# Shaping a minibinder against a Bradyrhizobium cupin

The target is a cupin type-2 domain-containing protein from Bradyrhizobium, or possibly one domain of it.

Target sequence: MKPGQPVKDASHLYEVERRAQHAARPGFRIMELQLSPTQKVPWHTHSNISDTFYVLEGEMRLFLQEPKEDLHLKPGDVYAVRPTRPHLVTNAGAKSLTFLILQGVGEYDYVPLASH

Starting binder, 68 residues: MEITRMSHESAKRLIEYLKGMMSYAEEDEIDPEEEELLEAAISFLIENPDDVDNVPERFREFIERLRR

Here is the predicted structure of the unmutated complex.
């Protein structure tokens, strides 16, 4: 996959049903996202921060590279994605997927990845 | 293998704990050594999401000092 230009705010790069910010400070934030069955957070990386996912409702299918993984997360499941690791967040079910993302510690960016 | 589990109650406690640490740091001017320890504690909790009661002693003592 080929990296695009890093951005500091990715909220305009993909659509979600709902987005909320629970807390933020320089280098760390807690986000909540809600995805319909067809919405996704596209393939991307973060240069400096980990993404820790906590599933609240629905089911997540998380695709990763380096190494390649295909994970199914259910409500109550937690998974941390290290900095630079490519990942794709999708909804595994027929209902809305709601989850928290703990993002940090470090300077936030979003590096889109495109297939070739 | 890397998937762990956390009850909603434990997750709520973790989130409230993190928010408390963030609020304290925002209201008080902390020195560079305290800032580094705060960042290390947050990094540990993010990378090791578990019950806050299982946090290593050095982080727990620092965090408790920040909370009073």

The site lies mostly on β-strands, where the target's Phe28, Ile30, Tyr54, Val78, Leu100 and Leu102 offer hydrophobic surface, and Arg25 and Asp77 offer charges. The binder meets it with an N-terminal loop and two helices. Every effect on binding is estimated from computed structures, and none has been tested experimentally. Substitutions are always in the binder, and the partners they touch belong to the target.

## Met1Gly/His8Arg/Ile46Met

Met1 has no stable partner, His8 hydrogen-bonds through its backbone to target Tyr54, and Ile46 rests against Phe28 and Thr52. Is Met1Gly/His8Arg/Ile46Met likely to hurt the interaction?

Result: No, it is predicted to help, and this variant becomes the working design. Arg8 keeps the backbone bond and reaches Leu56, Gly1 grazes Tyr79, and Met46 retains only Thr52. Arginine's longer reach may contribute, though its effect is not isolated.

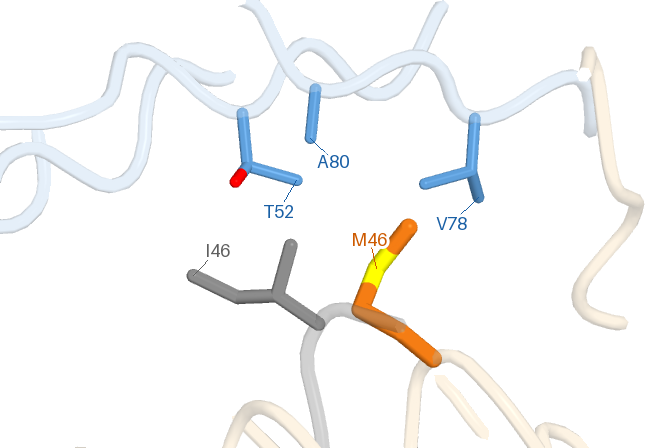
Ile46Met by target Thr52, Val78 and Ala80, with the old binder overlaid on the new pose (old side chain gray, new orange, target blue). Each close-up shows one of several predicted models, with close polar atoms joined by dashes; the text counts only contacts that most of the models share.

## Ala25Leu/Glu29Val/Phe44Trp

Binder Ala25 brushes target Arg25, while Glu29 and Phe44 have no lasting contacts. Does Ala25Leu/Glu29Val/Phe44Trp favour binding or disfavour it?

Result: Neither, the prediction suggests, so the working design stays. Leu25 settles against Arg25, but Met46 loses Thr52. Val29 and Trp44 add hydrophobic surface that finds no partner.

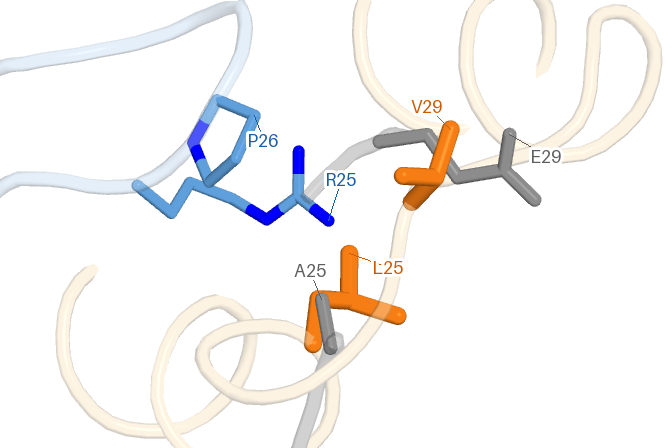
Ala25Leu/Glu29Val near target Arg25 and Pro26.

## Met22Leu/Ala40Glu/Ser43Asp

In helix 1, Met22 lies against target Ala23, Ala24, Arg25 and Phe28; in helix 2, Ala40 and Ser43 are unengaged. Imagine a version differing only by Met22Leu/Ala40Glu/Ser43Asp. How would its affinity compare?

Result: Predicted affinity is higher, and all three substitutions carry forward. Leu22 keeps those partners except Ala24, Asp43 skims Val105, and Glu40 stays free. Leucine's lower flexibility might help, but the contacts do not explain the gain.

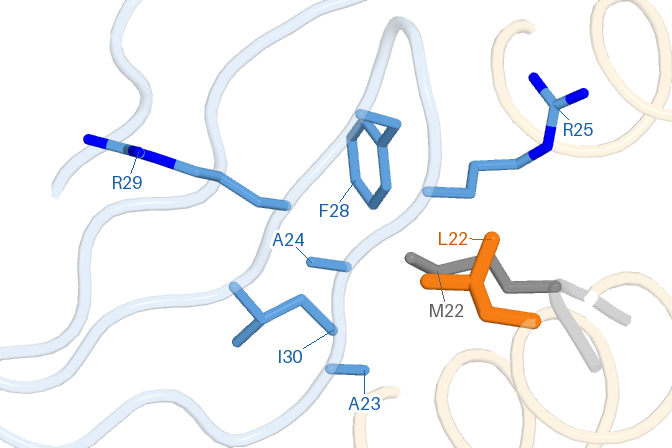
Met22Leu by target Ala23, Ala24, Arg25 and Phe28.

## Thr4Lys/Leu14Ala/Glu35Ser

Thr4 pairs backbone to backbone with target Val78, Leu14 has no regular partner, and Glu35 just reaches Arg25. Would Thr4Lys/Leu14Ala/Glu35Ser harm the interaction?

Result: Yes, severely, by prediction. Lys4 keeps the pairing and Ser35 grazes Val105. Despite new contacts elsewhere, binder Met6, Leu18 and Leu38 lose Val78, Phe28 and Arg25, respectively. Perhaps shrinking Leu14 disturbs how the helices sit.

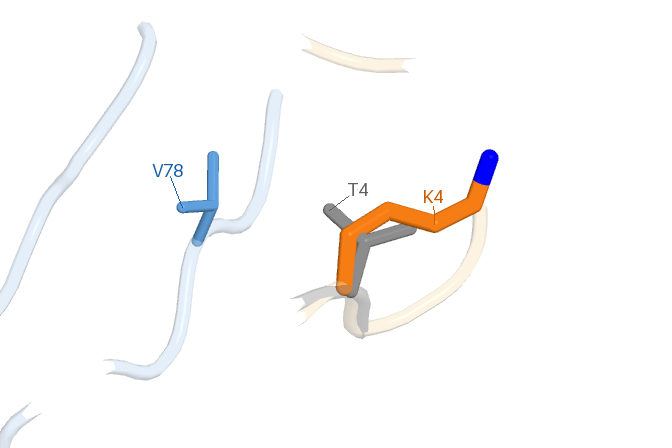
Thr4Lys beside target Val78.

## Ile3Tyr/Met6Leu/Arg8Gln

Ile3 leans on target Leu73 and Asp77. Met6 covers Tyr54 and Val78, its backbone bonding to Tyr54 and Gly76. Arg8 now bonds to Leu56's backbone and salt-bridges Glu57. Does Ile3Tyr/Met6Leu/Arg8Gln favour or disfavour binding?

Result: It strongly disfavours predicted binding, and no reliable pose emerges. Branched leucine may fit poorly where flexible methionine lay, and glutamine lacks arginine's charge.

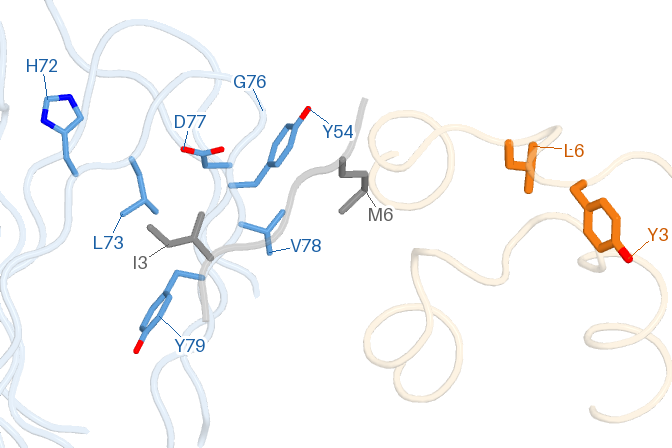
Ile3Tyr/Met6Leu overlaid on the earlier pose, by target Tyr54, Leu73, Asp77 and Val78.

## Glu2Asn/Thr4Lys/Asp50Trp

Glu2 lightly touches target Val78 and Tyr79, Thr4 pairs with Val78's backbone, and loop residue Asp50 is unengaged. Picture the binder with Glu2Asn/Thr4Lys/Asp50Trp. How would affinity compare?

Result: Modelled affinity rises, making this the working design. Asn2 and Lys4 preserve the old contacts, while Trp50 lies against Val78. Binder Met46 gains Gln103 and Val105, and Pro49 gains Leu102, though Ile15 and Leu38 lose some packing. Tryptophan's broad ring plausibly extends the hydrophobic interface. Lys4 is evidently tolerable here, which points to Leu14Ala or Glu35Ser for the earlier drop.

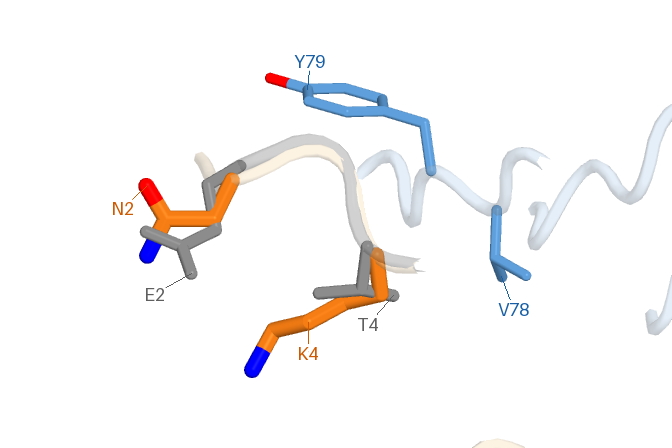
Glu2Asn/Thr4Lys beside target Val78 and Tyr79.

## Ser7Val/Arg8Leu/Ile42Met

Ser7's backbone bonds to target Tyr54, Arg8 holds Leu56, and Ile42 meets Phe28. Is Ser7Val/Arg8Leu/Ile42Met likely to hurt?

Result: Yes, predicted binding is far weaker, with no trustworthy placement. Leucine's side chain cannot replace arginine's hydrogen bond, and valine may suit the start of helix 1 less well than serine.

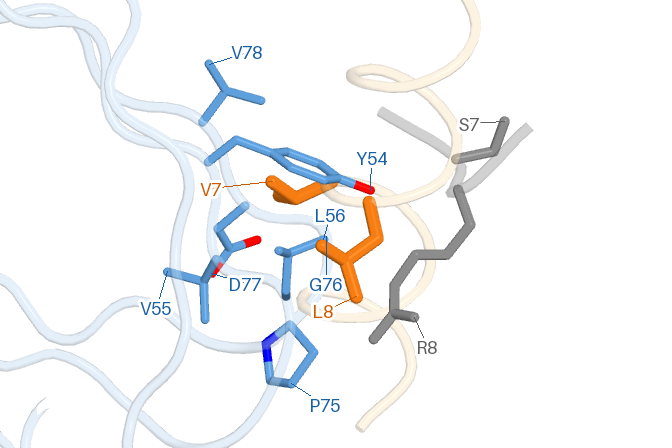
Ser7Val/Arg8Leu overlaid on the earlier pose, near target Tyr54 and Leu56.

## Lys4Arg/Met6Arg/Met46Lys

Lys4 pairs with target Val78, Met6 covers Tyr54 and Val78, and Met46 nestles among Phe28, Leu102, Gln103 and Val105. Does Lys4Arg/Met6Arg/Met46Lys work for binding or against it?

Result: Heavily against, in the model, which cannot settle on a pose. Replacing both methionines probably forces charges against hydrophobic surface, where shedding water is costly.

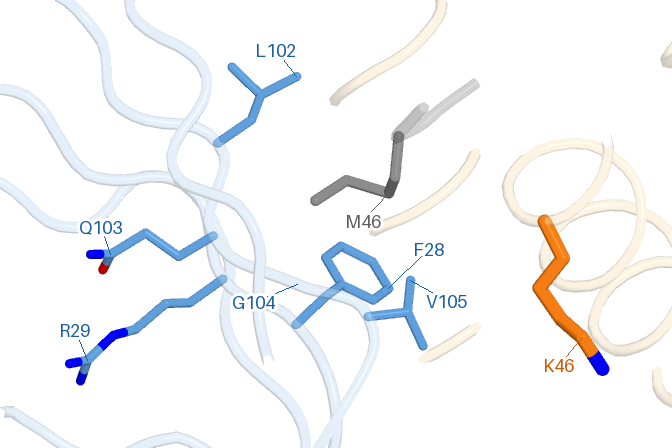
Met46Lys overlaid on the earlier pose, among target Phe28, Leu102, Gln103 and Val105.

## Lys4Ser/Arg5Tyr/Ala11Val

Beside Lys4's bond to target Val78, Arg5 bonds to Pro75's backbone, lies over Gly76 and salt-bridges Asp77. Ala11 sits against Tyr54. Suppose the binder carries Lys4Ser/Arg5Tyr/Ala11Val. Where does affinity go?

Result: Far lower, by prediction, and the pose is uncertain. Tyrosine cannot supply the salt bridge, and valine may crowd Tyr54.

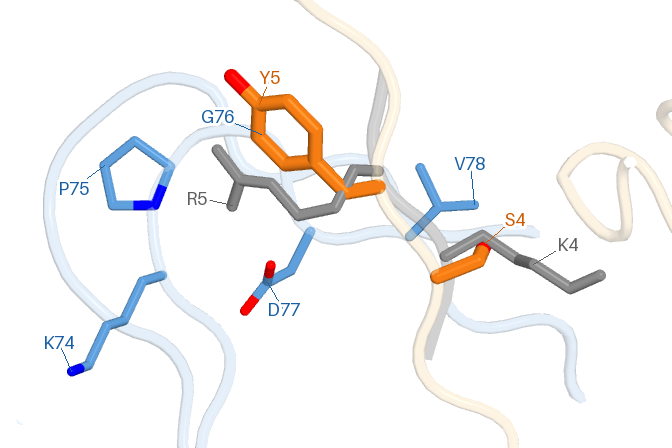
Lys4Ser/Arg5Tyr along target Lys74 to Val78.

## Ile3Met/Ser7Glu/Lys19Ile

Ile3 contacts target Leu73 and Asp77, Ser7 bonds to Tyr54, and Lys19 grazes His22 and Ala23. Should we expect Ile3Met/Ser7Glu/Lys19Ile to hurt?

Result: Yes, the computed loss is large. Without a dependable pose the cause is unclear, although Glu7 might be repelled by the site's acidic residues.

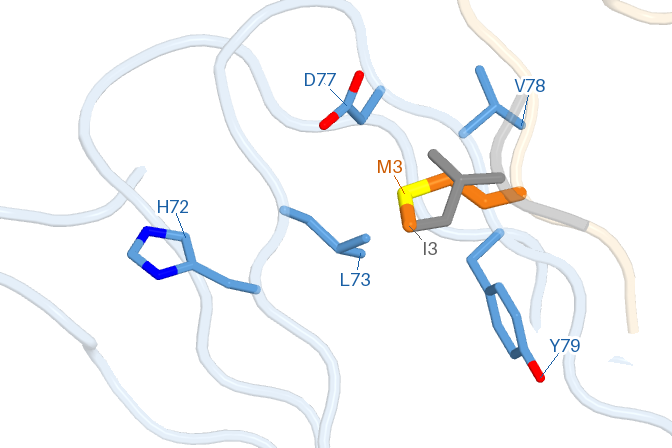
Ile3Met by target Leu73, Asp77 and Tyr79.

## Lys4Tyr/Arg5His/Leu18Ala

Lys4 and Arg5 hold the target from Pro75 to Val78, while Leu18 rests on Phe28 and Ile30. Does Lys4Tyr/Arg5His/Leu18Ala favour binding or disfavour it?

Result: It disfavours predicted binding. Tyr4 keeps the backbone pairing, and Ala18 still meets Phe28 and Ile30. His5 bonds to Gly76's backbone but gives up Pro75 and Asp77. The missing salt bridge and alanine's smaller surface may outweigh packing gained elsewhere along helix 1.

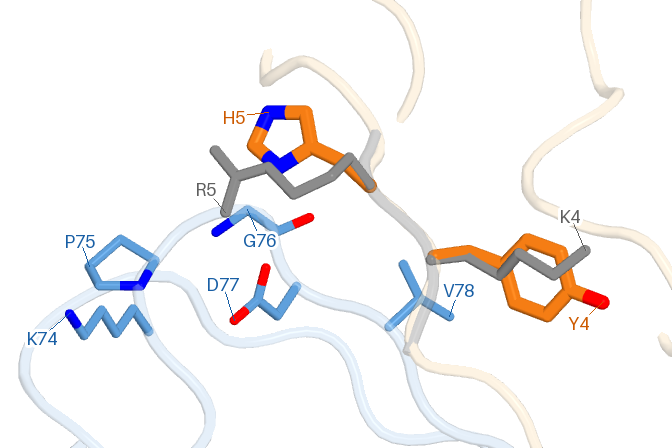
Lys4Tyr/Arg5His along target Lys74 to Val78.

## Asn2Tyr/Arg5Tyr/Lys19Leu

Asn2 skims target Val78 and Tyr79, Arg5 salt-bridges Asp77, and Lys19 brushes His22 and Ala23. Imagine Asn2Tyr/Arg5Tyr/Lys19Leu. How would affinity compare?

Result: Expected affinity is much lower, and the binder cannot be placed reliably. Losing Arg5 is the leading suspect, since the other replaced residues make only marginal contact.

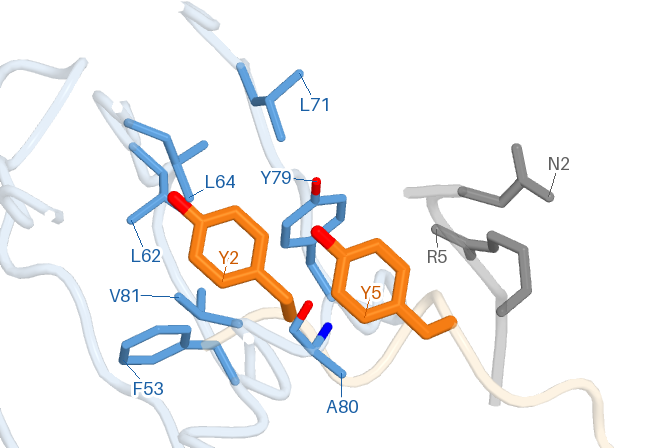
Asn2Tyr/Arg5Tyr overlaid on the earlier pose, with target residues including Phe53, Tyr79 and Val81.

## Ala11Lys/Leu18Lys/Lys19Tyr

Along helix 1, Ala11 faces target Tyr54, Leu18 covers Phe28 and Ile30, and Lys19 skirts His22 and Ala23. Is Ala11Lys/Leu18Lys/Lys19Tyr likely to do harm?

Result: Yes, great harm is predicted, and no convincing complex forms. The new lysines probably put charge on a helix face that needs to be nonpolar.

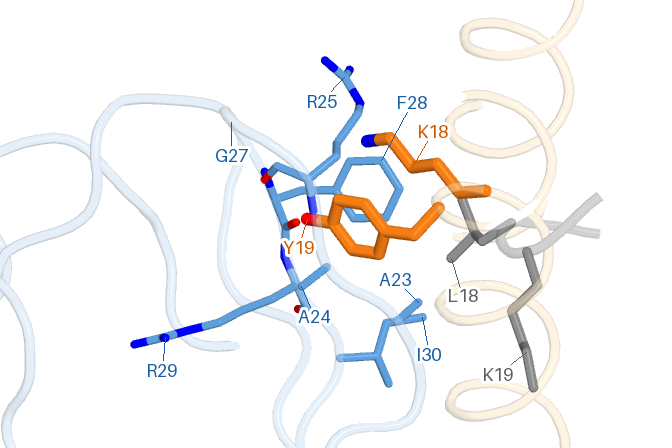
Leu18Lys/Lys19Tyr overlaid on the earlier pose, near target Ala23, Phe28 and Ile30.

## Asn2Lys/Met6Ile/Ala11Ser

Asn2 lightly meets target Val78 and Tyr79, while Met6 and Ala11 both press against Tyr54. Does Asn2Lys/Met6Ile/Ala11Ser help or hinder binding?

Result: It greatly hinders modelled binding, leaving the pose unresolved. Branched isoleucine and polar serine could each spoil the fit around Tyr54's ring.

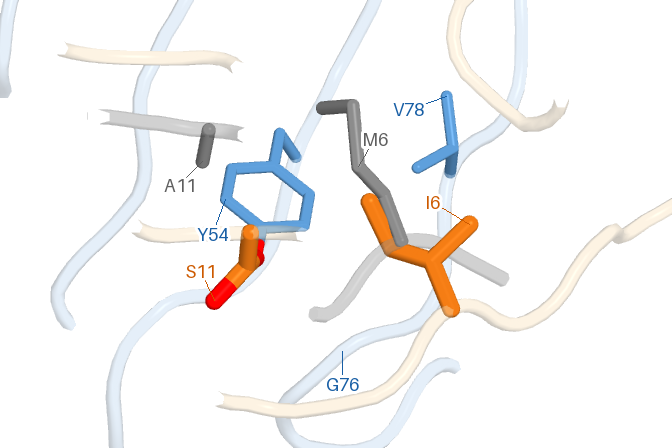
Met6Ile/Ala11Ser by target Tyr54, Gly76 and Val78.

## Lys4Pro/Arg5Lys/Ile42Thr

Lys4 bonds to target Val78, Arg5 engages Pro75 through Asp77, and Ile42 touches Phe28. Consider a version with Lys4Pro/Arg5Lys/Ile42Thr. How does its affinity compare?

Result: Computed affinity is far lower. The new residues keep the same partners, so the contacts leave this unexplained. Proline may strain the loop, or threonine may offer Phe28 too little nonpolar surface.

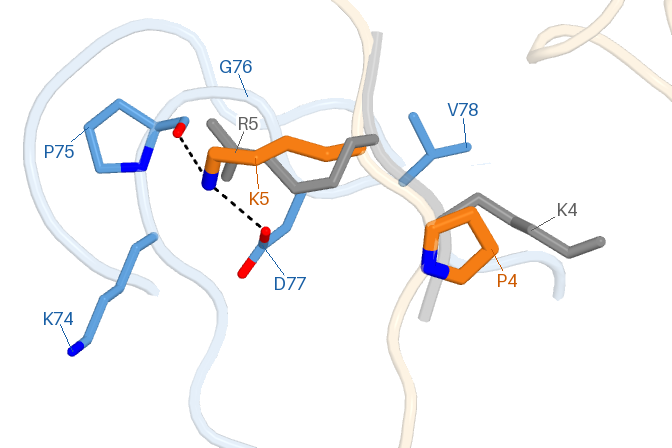
Lys4Pro/Arg5Lys along target Lys74 to Val78.

## Arg8Pro/Asp43Ser/Met46Ile

Arg8 holds target Leu56, Asp43 grazes Val105, and Met46 spans Phe28, Leu102, Gln103 and Val105. Would Arg8Pro/Asp43Ser/Met46Ile hurt the interaction?

Result: Yes, it is predicted to. Ser43 sits against Val105, and Ile46 meets Phe28, Leu102 and Gly104, its backbone bonding to Thr52. Pro8, however, loses Leu56 and only brushes Tyr54, while binder Ser7 loses its Tyr54 bond, suggesting a disturbance where helix 1 begins.

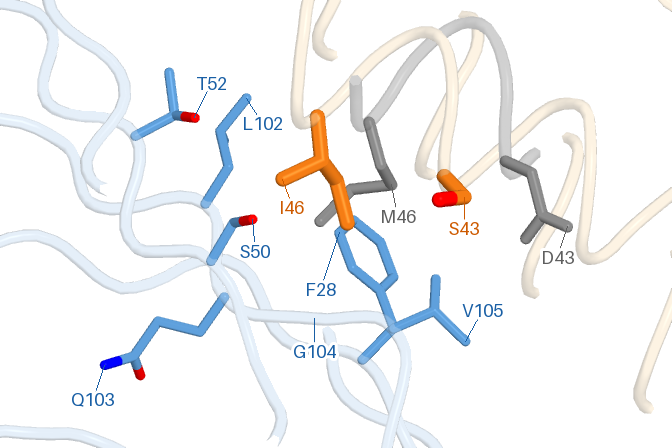
Asp43Ser/Met46Ile by target Phe28, Thr52, Leu102 and Val105.

## Leu14Tyr/Leu18Ile/Glu39Leu

Leu14 just reaches target Leu102, Leu18 covers Phe28 and Ile30, and Glu39 salt-bridges Arg25. Does Leu14Tyr/Leu18Ile/Glu39Leu favour or disfavour binding?

Result: It sharply disfavours binding in the model. Tyr14 lies against Leu102 and Ile18 keeps leucine's partners, but Leu39 hardly meets Arg25. The lost charge pair is one plausible cause.

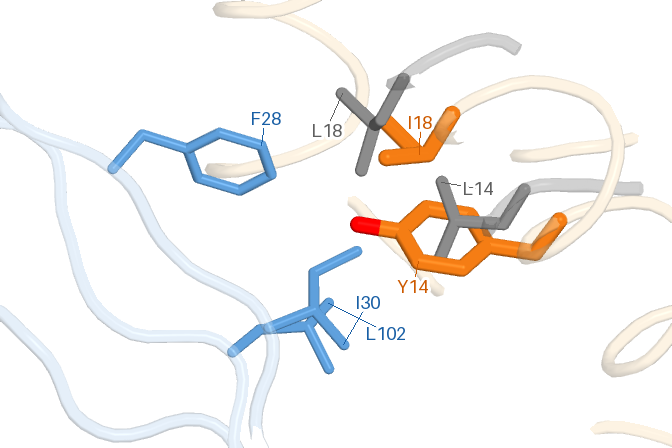
Leu14Tyr/Leu18Ile by target Phe28, Ile30 and Leu102.

## Ile3Tyr/Glu39Pro/Met46Trp

Ile3 rests on target Leu73 and Asp77, Glu39 pairs with Arg25, and Met46 sits among Phe28, Leu102, Gln103 and Val105. Imagine Ile3Tyr/Glu39Pro/Met46Trp. How would affinity compare?

Result: Predicted affinity is much lower, even though Tyr3 adds contact with Tyr79 and a hydrogen bond to Asp77. Pro39 trades the salt bridge for Val105 and may distort helix 2. Trp46 meets only Thr52 and Leu102, perhaps being too bulky for methionine's place.

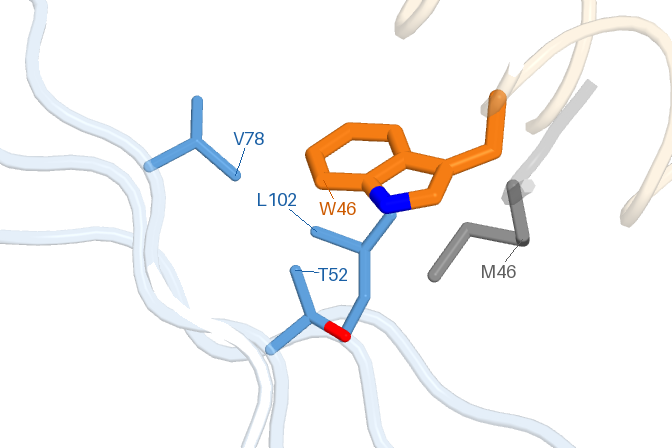
Met46Trp by target Thr52, Val78 and Leu102, with the old binder overlaid on the new pose.

## What this target wants

The best design combines Met1Gly/His8Arg/Ile46Met, Met22Leu/Ala40Glu/Ser43Asp and Glu2Asn/Thr4Lys/Asp50Trp. It is predicted to bind far better than the start, with a confidently modelled interface.

Final sequence: GNIKRMSRESAKRLIEYLKGMLSYAEEDEIDPEEEELLEEAIDFLMENPWDVDNVPERFREFIERLRR

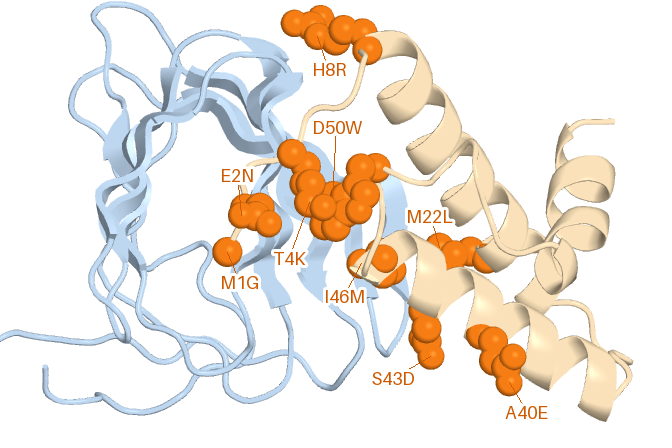
The final complex, with the target pale blue, the binder pale orange and side chains that differ from the start as orange spheres.

Because substitutions come in groups, preferences at single positions are inferences. The predictions favour a binder loop whose backbone pairs with target Val78 and Gly76, with Ile3 against Leu73, Arg5 reaching Asp77, and flexible Met6 over Tyr54. Position 4 works through its backbone and accepts threonine or lysine. Where helix 1 begins, the models favour small Ser7 and Ala11 by target Tyr54, and a long, hydrogen-bonding Arg8 by Leu56.

They also favour aliphatic or methionine side chains around target Phe28, supplied by binder Leu18, Leu22, Ile42 and Met46. Binder Ile15, Pro49 and Trp50 extend this hydrophobic cover to Leu100, Leu102 and Val78, and acidic Glu39 complements Arg25.

Predicted binding suffers in variants that put charge at binder positions 6, 11, 18 or 46, branch the side chain at 6, replace Arg5 or Glu39, or introduce proline at 4, 8 or 39. Added bulk appears useful only where it finds target surface without displacing the contacts already there.